# Side-chain changes in a minibinder for an OmpA-like domain

The target was an OmpA-like domain-containing protein from Gammaproteobacteria, possibly just one domain of it.

Target sequence: MNSTRTPRHFRLTQILAATSLILLGNPAGASELLFPTTEAEIVKALSLAPETTLQVKSLGKGLQAVKTEPPKVGALIHFDTNSATIKTESYPLLREYANALQGSLTDVVLEIAGHTDSQGSEEYNKGLSIRRAQKVKEFLVLAYQIDAHRLTIKSYGESQPIAPNTTLEGREQNRRVEFIRVR

Starting binder: MTEEERKAELEEVIKVIHLIAKQTIKQMDKIKNAGNASKEDYEWLAKYAETLKELFEHRAALQ

The predicted pose of the binder on its target:
């Protein structure tokens, strides 16, 4: 019997499966934050440029231009507690972003937005989220030679939760980075 | 953490060390070859050095 042990997939594979399940259940027209984990998913989520597709909206009063929101994705990049040091389990995800930025997204400019849970003061969390976003930028620039001008920094600290801060699971989701396409 | 997971993380860290070490050498060459290296050039070199130090600590922790 050919018993080549099939290794269990990385935790990245497990994260991808959970993320995909959530997205598959969404109704049409609902806007949910995507958490892509592969180069192909990242490219798909960030391919539409943010310059406005002007839409004519008829209200019976005339024509109005309506801007669309820029593409945005979440990334669960893990850091040591009270630190901006990126955990090594997050290196494969950052490689996927780098591959996308070097390939199909080569002309894209991204804003890196840091977010925390609500533990700690607002001032502390604002500073921590700045340092974390900065470390993500530095990792992409230093390891993968992404042009630093293609990556801008923004910090929200704890001010924009996507899940309840009252649960462990919610706080884990709030401890995230967002990549927003700005050009 | 399983042995397969540890080995895979170690391989990724080693790959990143190699990538950053290569860029660090290029930055050092840029400074050496510039007649008048800027403050920014030295700040980037310091970032490379700090990052390599963190990566070496990660590698040691995974062994």
């Amino acid at each position: 019997m050919n018993s080549t042990r099939t290794p269990r997939h990385f935790r990245l594979t497990q994260i991808l499966a959970a993320t995909s399940l959530i997205l598959l259940g969404n109704p049409a027209g609902a806007s949910e934050l995507l958490f892509p984990t592969t180069e192909a998913e990242i490219v798909k989520a960030l391919s539409l440029a943010p310059e406005t597709t002007l839409q004519v909206k008829s209200l019976g009063k005339g024509l109005q231009a309506v801007k669309t929101e820029p593409p945005k994705v979440g990334a669960l990049i893990h850091f040591d507690t009270n630190s901006a040091t990126i955990k090594t389990e997050s290196y494969p995800l950052l490689r996927e972003y780098a591959n996308a930025l070097q390939g199909s997204l080569t002309d894209v400019v991204l804003e890196i937005a840091g977010h925390t849970d609500s533990q700690g003061s607002e001032e502390y969390n604002k500073g921590l989220s700045i340092r974390r976003a900065q470390k993500v930028k530095e990792f992409l620039v230093l390891a993968y030679q992404i042009d630093a001008h293609r990556l801008t920094i923004k910090s929200y600290g704890e001010s924009q939760p996507i899940a309840p801060n009252t649960t462990l699971e919610g706080r884990e989701q709030n401890r995230r980075v967002e990549f927003i396409r700005v050009r | 953490m399983t042995e397969e997971e540890r080995k895979a993380e170690l391989e990724e860290v080693i790959k990143v060390i190699h990538l950053i070490a290569k860029q660090t050498i290029k930055q050092m060459d840029k400074i050496k070859n510039a007649g008048n290296a800027s403050k920014e050039d030295y700040e980037w070199l310091a970032k490379y050095a700090e990052t390599l130090k963190e990566l070496f600590e990660h590698r040691a922790a995974l062994q």

The 63-residue binder laid two helices against a largely helical site formed by target residues 85–95 and 135–145. Its first helix met the target through positions 9 to 23, and its second from position 44 onward. All structures and binding effects here are computed predictions, not experimental findings.

Each step made one mutation in the incumbent, the best design so far, and was judged against it.

## 1. V13N

Binder V13, in the first helix, packed against target T88 and Y91. The predicted binding outlook for V13N was neutral, and the incumbent stayed.

Asparagine only grazed those residues. The binder's E9 traded its hydrogen bond to T88 for packing and left target E89, while its H58 left T88. The contacts did not explain why these losses were tolerated.

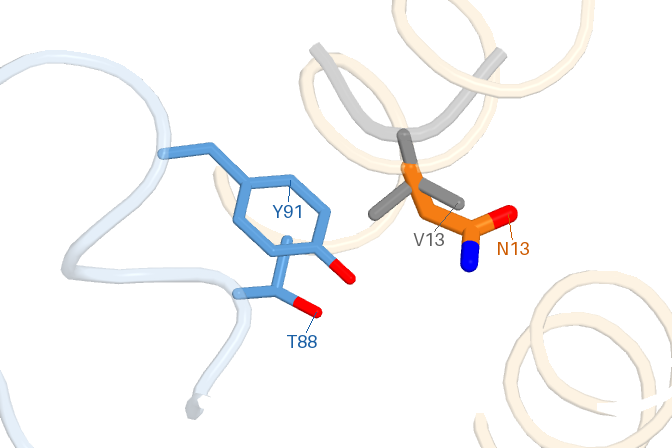
V13N beside target T88 and Y91, with the old side chain gray, the new one orange and target residues blue. Throughout, dashed lines are the polar contacts of just the one model drawn; the text goes by what most predictions agree on, which may be fewer bonds.

## 2. V16F

Binder V16, a helical turn further along, rested on the target's aromatic Y91 and F139. After V16F, the binder was predicted to bind far more loosely, and the mutation was dropped.

No reliable pose emerged. The space that held valine was probably too tight for a phenyl ring.

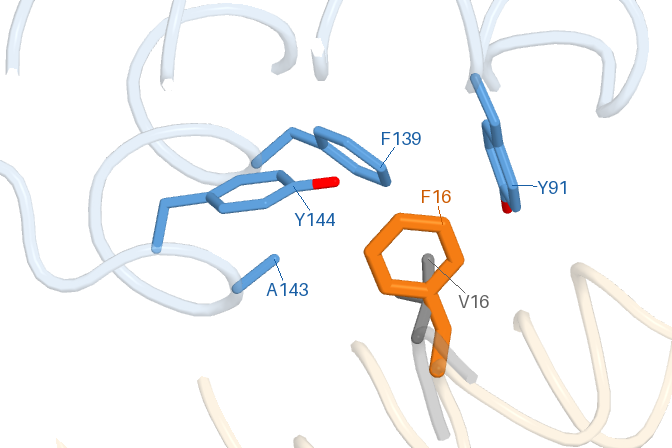
V16F with target Y91, F139, A143 and Y144.

## 3. L62Q

Binder L62, at the end of the second helix, brushed target T88. Model output for L62Q indicated impaired binding, so leucine stayed.

Glutamine brushed T88 too. Elsewhere, binder E9 gained a hydrogen bond to the target's E89 backbone and binder E12 packed on target R95, but binder I20 and H58 lost their packing on target L142 and T88, respectively. The cost may have been indirect.

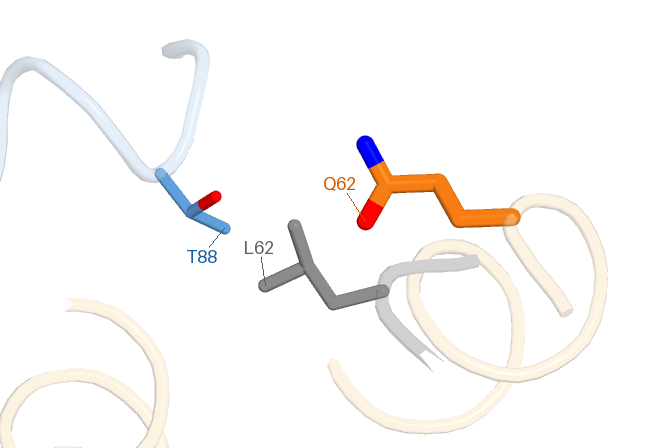
L62Q near target T88, with the old binder laid onto the new pose.

## 4. K47L

Binder K47, in the second helix, formed a salt bridge with target E138. Through K47L, predicted affinity rose, and this variant became the incumbent.

Leucine packed against target E138 and L142. An exposed salt bridge often yields little because water competes for both charges, so covering the nonpolar L142 was plausibly worth more.

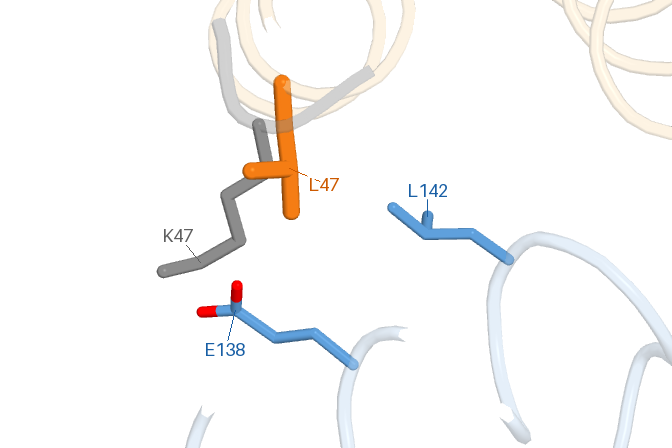
K47L with target E138 and L142.

## 5. E12L

Binder E12, in the first helix, packed on target Y91 and P92 and formed a salt bridge with R95. The computed outlook for E12L was strongly negative, and it was rejected.

Leucine lay against the same residues but could not pair with arginine's charge. Binder E9 also drew away from target E89. This salt bridge, unlike the one at position 47, appeared to be worth more than nonpolar packing.

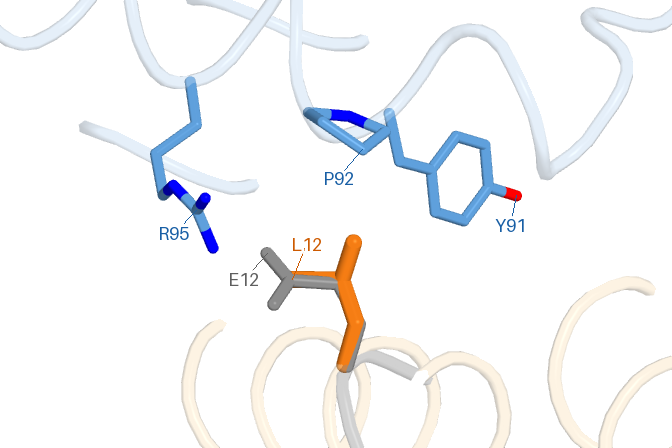
E12L with target Y91, P92 and R95, the old binder laid onto the new pose.

## 6. H58L

Binder H58, late in the second helix, packed on target T88. After H58L, the binder was expected to bind much more weakly, so histidine remained.

Leucine made only glancing contact with target T88 and Y91. A purely nonpolar group probably suited their hydroxyls and the neighboring loop backbone poorly.

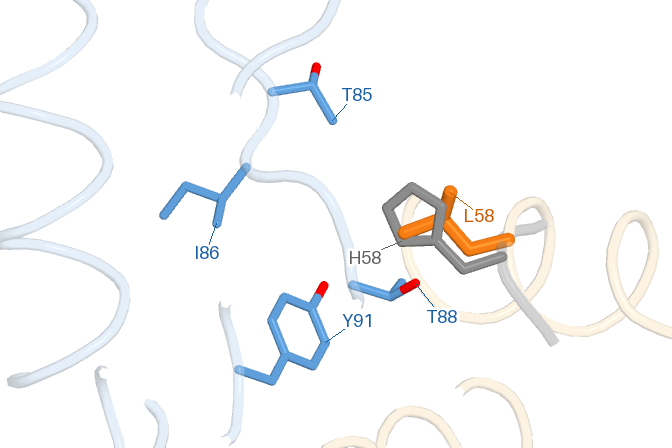
H58L with target T85, I86, T88 and Y91.

## 7. V13A

Binder V13 still sat against target T88 and Y91. For V13A, the model indicated severely impaired binding, and the incumbent stood.

The complex could not be placed with confidence. Alanine may have left a gap that valine filled and that the larger asparagine of step 1 could partly occupy.

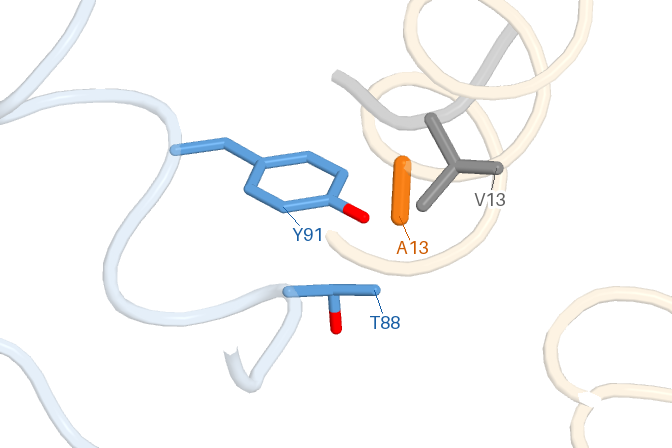
V13A with target T88 and Y91.

## 8. V16L

In the incumbent, binder V16 packed against target F139. With V16L, predicted affinity fell sharply, and valine was retained.

As with phenylalanine, there was no dependable pose. Leucine is only one carbon larger than valine but branches further from the backbone, which suggested that shape mattered here as well as hydrophobicity.

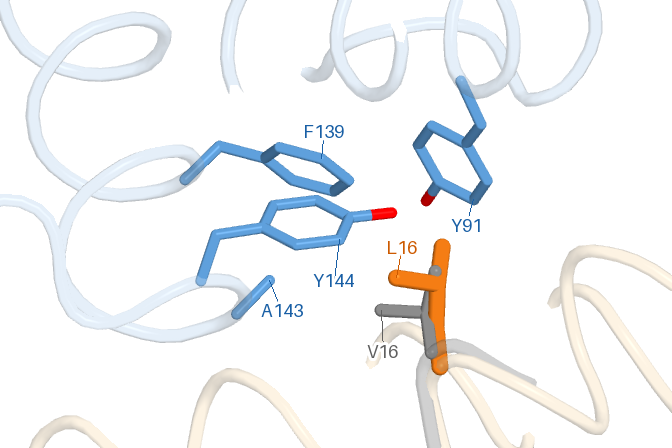
V16L with target Y91, F139, A143 and Y144.

## 9. L62G

Binder L62 lay just within reach of target T88. The modelled outlook for L62G was negative, and it was set aside.

Glycine made no lasting target contact. Binder I20 lost target L142, and binder E9 moved from target E89 to pack on T88. Glycine's flexibility may have loosened the helix end, though that would not explain the glutamine result.

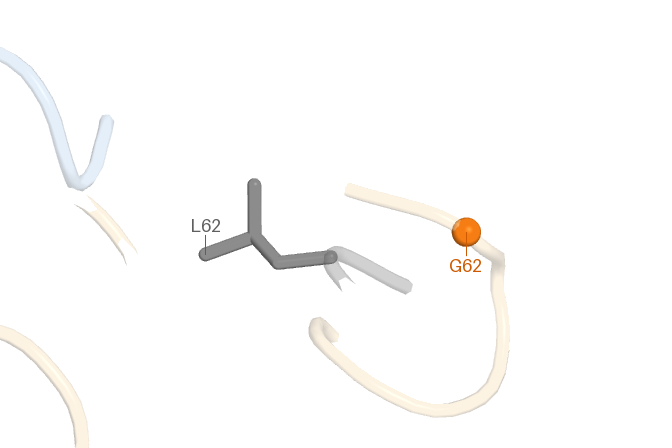
L62G, with the old binder laid onto the new pose and no target residue near enough to draw.

## 10. I20M

Binder I20, in the first helix, packed on target L142 and A143. After I20M, the binder was predicted to hold less tightly, so isoleucine stayed.

Methionine reached the same partners, and binder Q23 even gained a hydrogen bond to target Q145. The contacts did not account for the decline, although a more flexible side chain may cost more to fix in place.

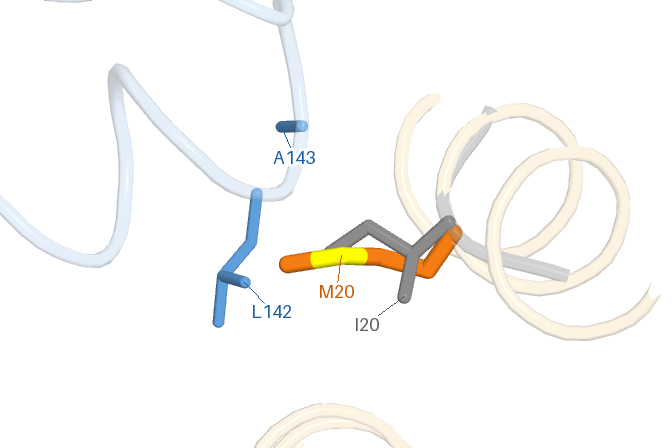
I20M with target L142 and A143, the old binder laid onto the new pose.

## 11. E12N

Binder E12 spanned target Y91 and P92 and paired with R95. Model output for E12N pointed to greatly impaired binding, and it was discarded.

The shorter, uncharged asparagine kept only P92. Since neither a nonpolar nor a neutral polar residue could replace it, glutamate probably contributed through its charge and reach.

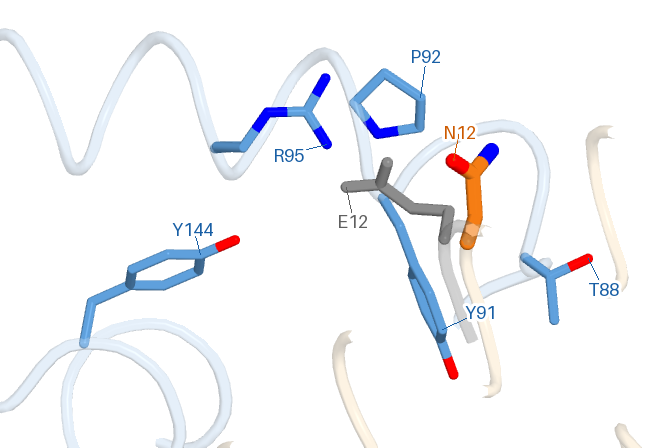
E12N with target T88, Y91, P92, R95 and Y144.

## 12. V16F

Binder V16, resting on target F139, was again changed to phenylalanine, now alongside K47L. Through this mutation, computed affinity fell steeply, leaving the incumbent in place.

The pose was again uncertain. The change in the other helix had apparently made no room for a ring here.

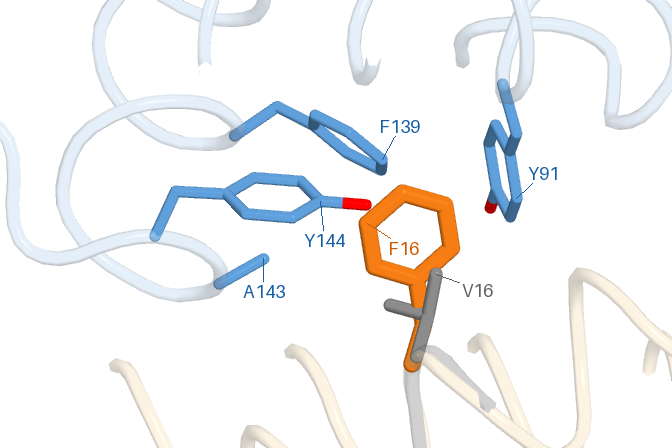
V16F with target Y91, F139, A143 and Y144, the variant laid onto the earlier design's pose.

## 13. L62W

Binder L62 made only its faint contact with target T88. The predicted outlook for L62W was unfavorable, and leucine was kept.

Tryptophan found no steady partner. Binder H58 gained a hydrogen bond to the backbone of target I86, and binder E9 again shifted from target E89 to pack on T88. Polar, tiny and bulky replacements had all fared worse, for reasons the contacts left unclear.

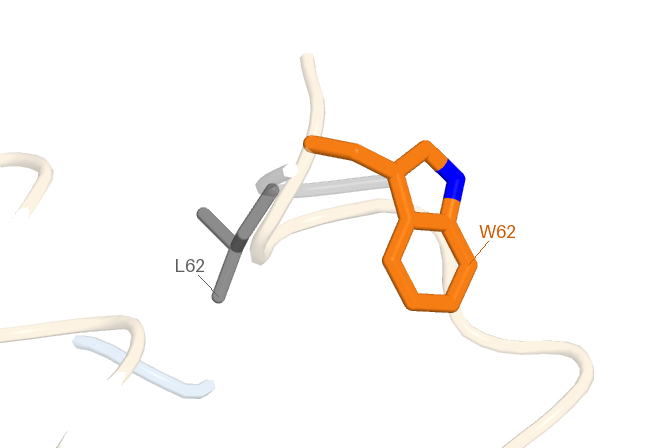
L62W, with the old binder laid onto the new pose and no target residue within drawing range.

## 14. E9N

Binder E9, in the first helix, hydrogen-bonded to target T88 and packed against the similarly charged E89. After E9N, the binder was predicted to bind tighter, and it became the incumbent, carrying K47L/E9N.

Asparagine touched T88 and E89 only lightly. Relief from repulsion between the negative charges probably outweighed the lost hydrogen bond.

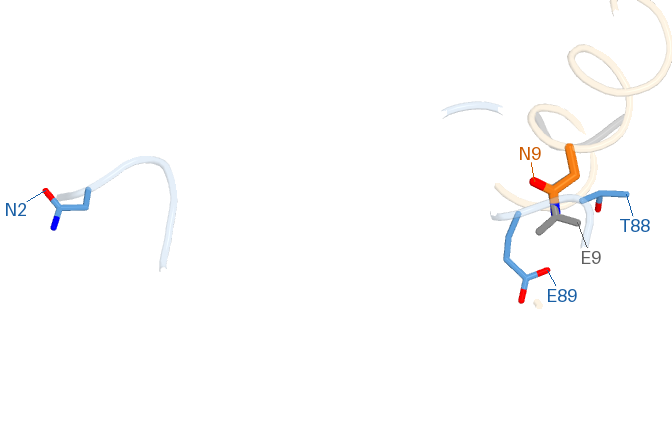
E9N with target N2, T88 and E89.

## 15. V13N

Binder V13, packed on target T88 and Y91, was again changed to asparagine, this time alongside K47L/E9N. The model indicated heavily impaired binding, so valine remained.

N13 had no stable contact, and the pose shifted. Binder I17 met target Y91 and binder Q23 met target L142, while binder E12 lost its packing on target Y91 and P92, and binder K15 left target R95.

The same mutation had been predicted neutral in step 1, so its effect depended on the background. Perhaps E9 had helped steady this region, but its role was not separated from that of K47L.

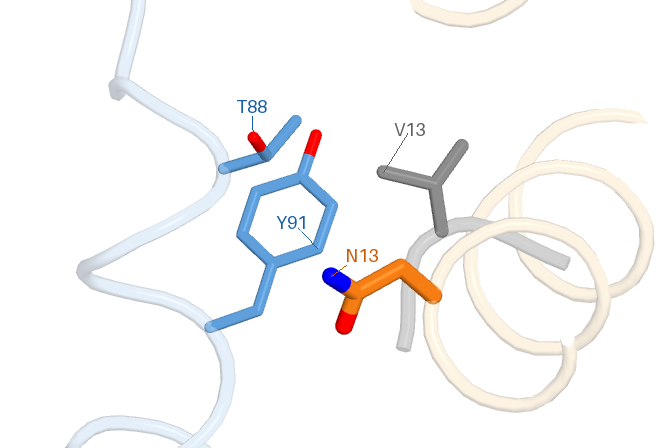
V13N with target T88 and Y91.

## 16. E54D

Binder E54, in the second helix, formed a salt bridge with target K135. With E54D, expected affinity fell, and glutamate stayed.

Aspartate made no persistent target contact. It carried the same charge but, one methylene shorter, probably could not reach the lysine.

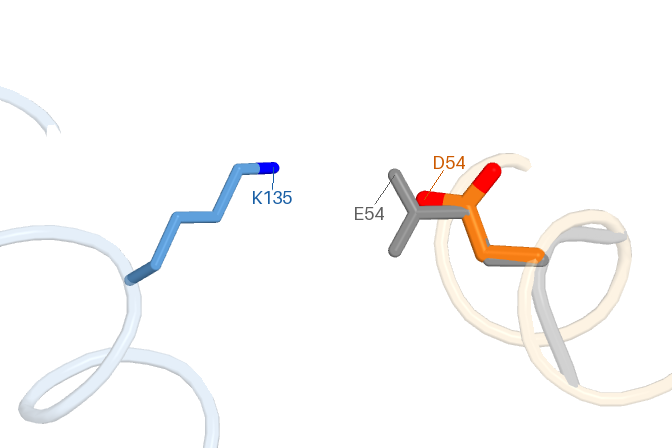
E54D with target K135.

## 17. H58Q

Binder H58 packed against target T88. The computed binding outlook for H58Q was positive, and the variant became the incumbent.

Glutamine kept that packing and added hydrogen bonds to target Y91 and the backbone of I86. Its flexible side chain ends in an amide that both donates and accepts hydrogen bonds, which probably suited this polar spot as leucine had not.

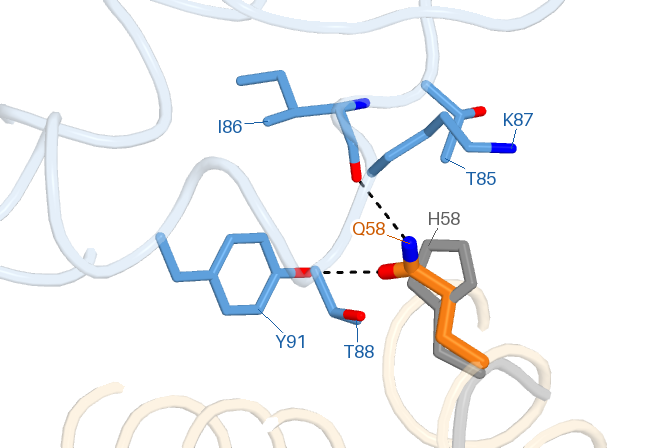
H58Q with target T85, I86, K87, T88 and Y91, the old binder laid onto the new pose.

## The final design and what the target wanted

The best design carried E9N/K47L/H58Q. It was predicted to bind far better than the start, with a confidently modelled interface.

Final binder: MTEEERKANLEEVIKVIHLIAKQTIKQMDKIKNAGNASKEDYEWLALYAETLKELFEQRAALQ

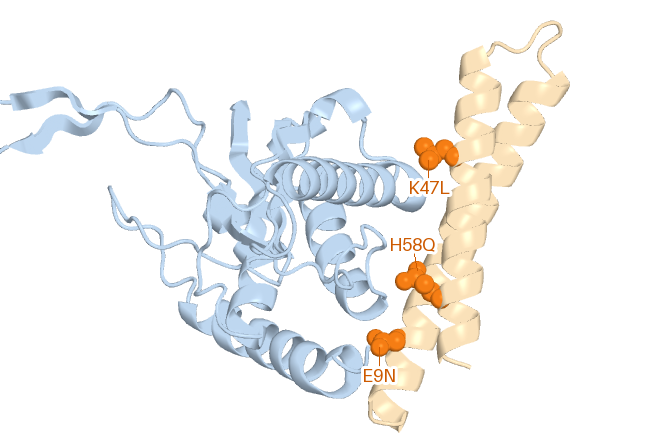
The whole final complex, with the target pale blue, the binder pale orange and side chains that differ from the start as orange spheres.

The predictions favored a closely fitted nonpolar center: compact valines at binder positions 13 and 16 against target T88, Y91 and F139, and isoleucine at 20 and leucine at 47 against target L142. Binder W44, Y48 and T51 also packed on L142, while binder L19 and L55 met target Y144 and Y91, but these were never varied.

Around that center, the predictions favored glutamates at binder positions 12 and 54, long enough to pair with target R95 and K135. They also preferred a neutral residue at 9 beside target E89, a hydrogen-bonding glutamine at 58 by the I86 loop, and leucine at 62, which packed on target T88 in the final model.

They argued against enlarging position 16, making 13 smaller or polar, using methionine at 20, removing the charge at 12, shortening 54, or putting leucine into the polar surroundings of 58.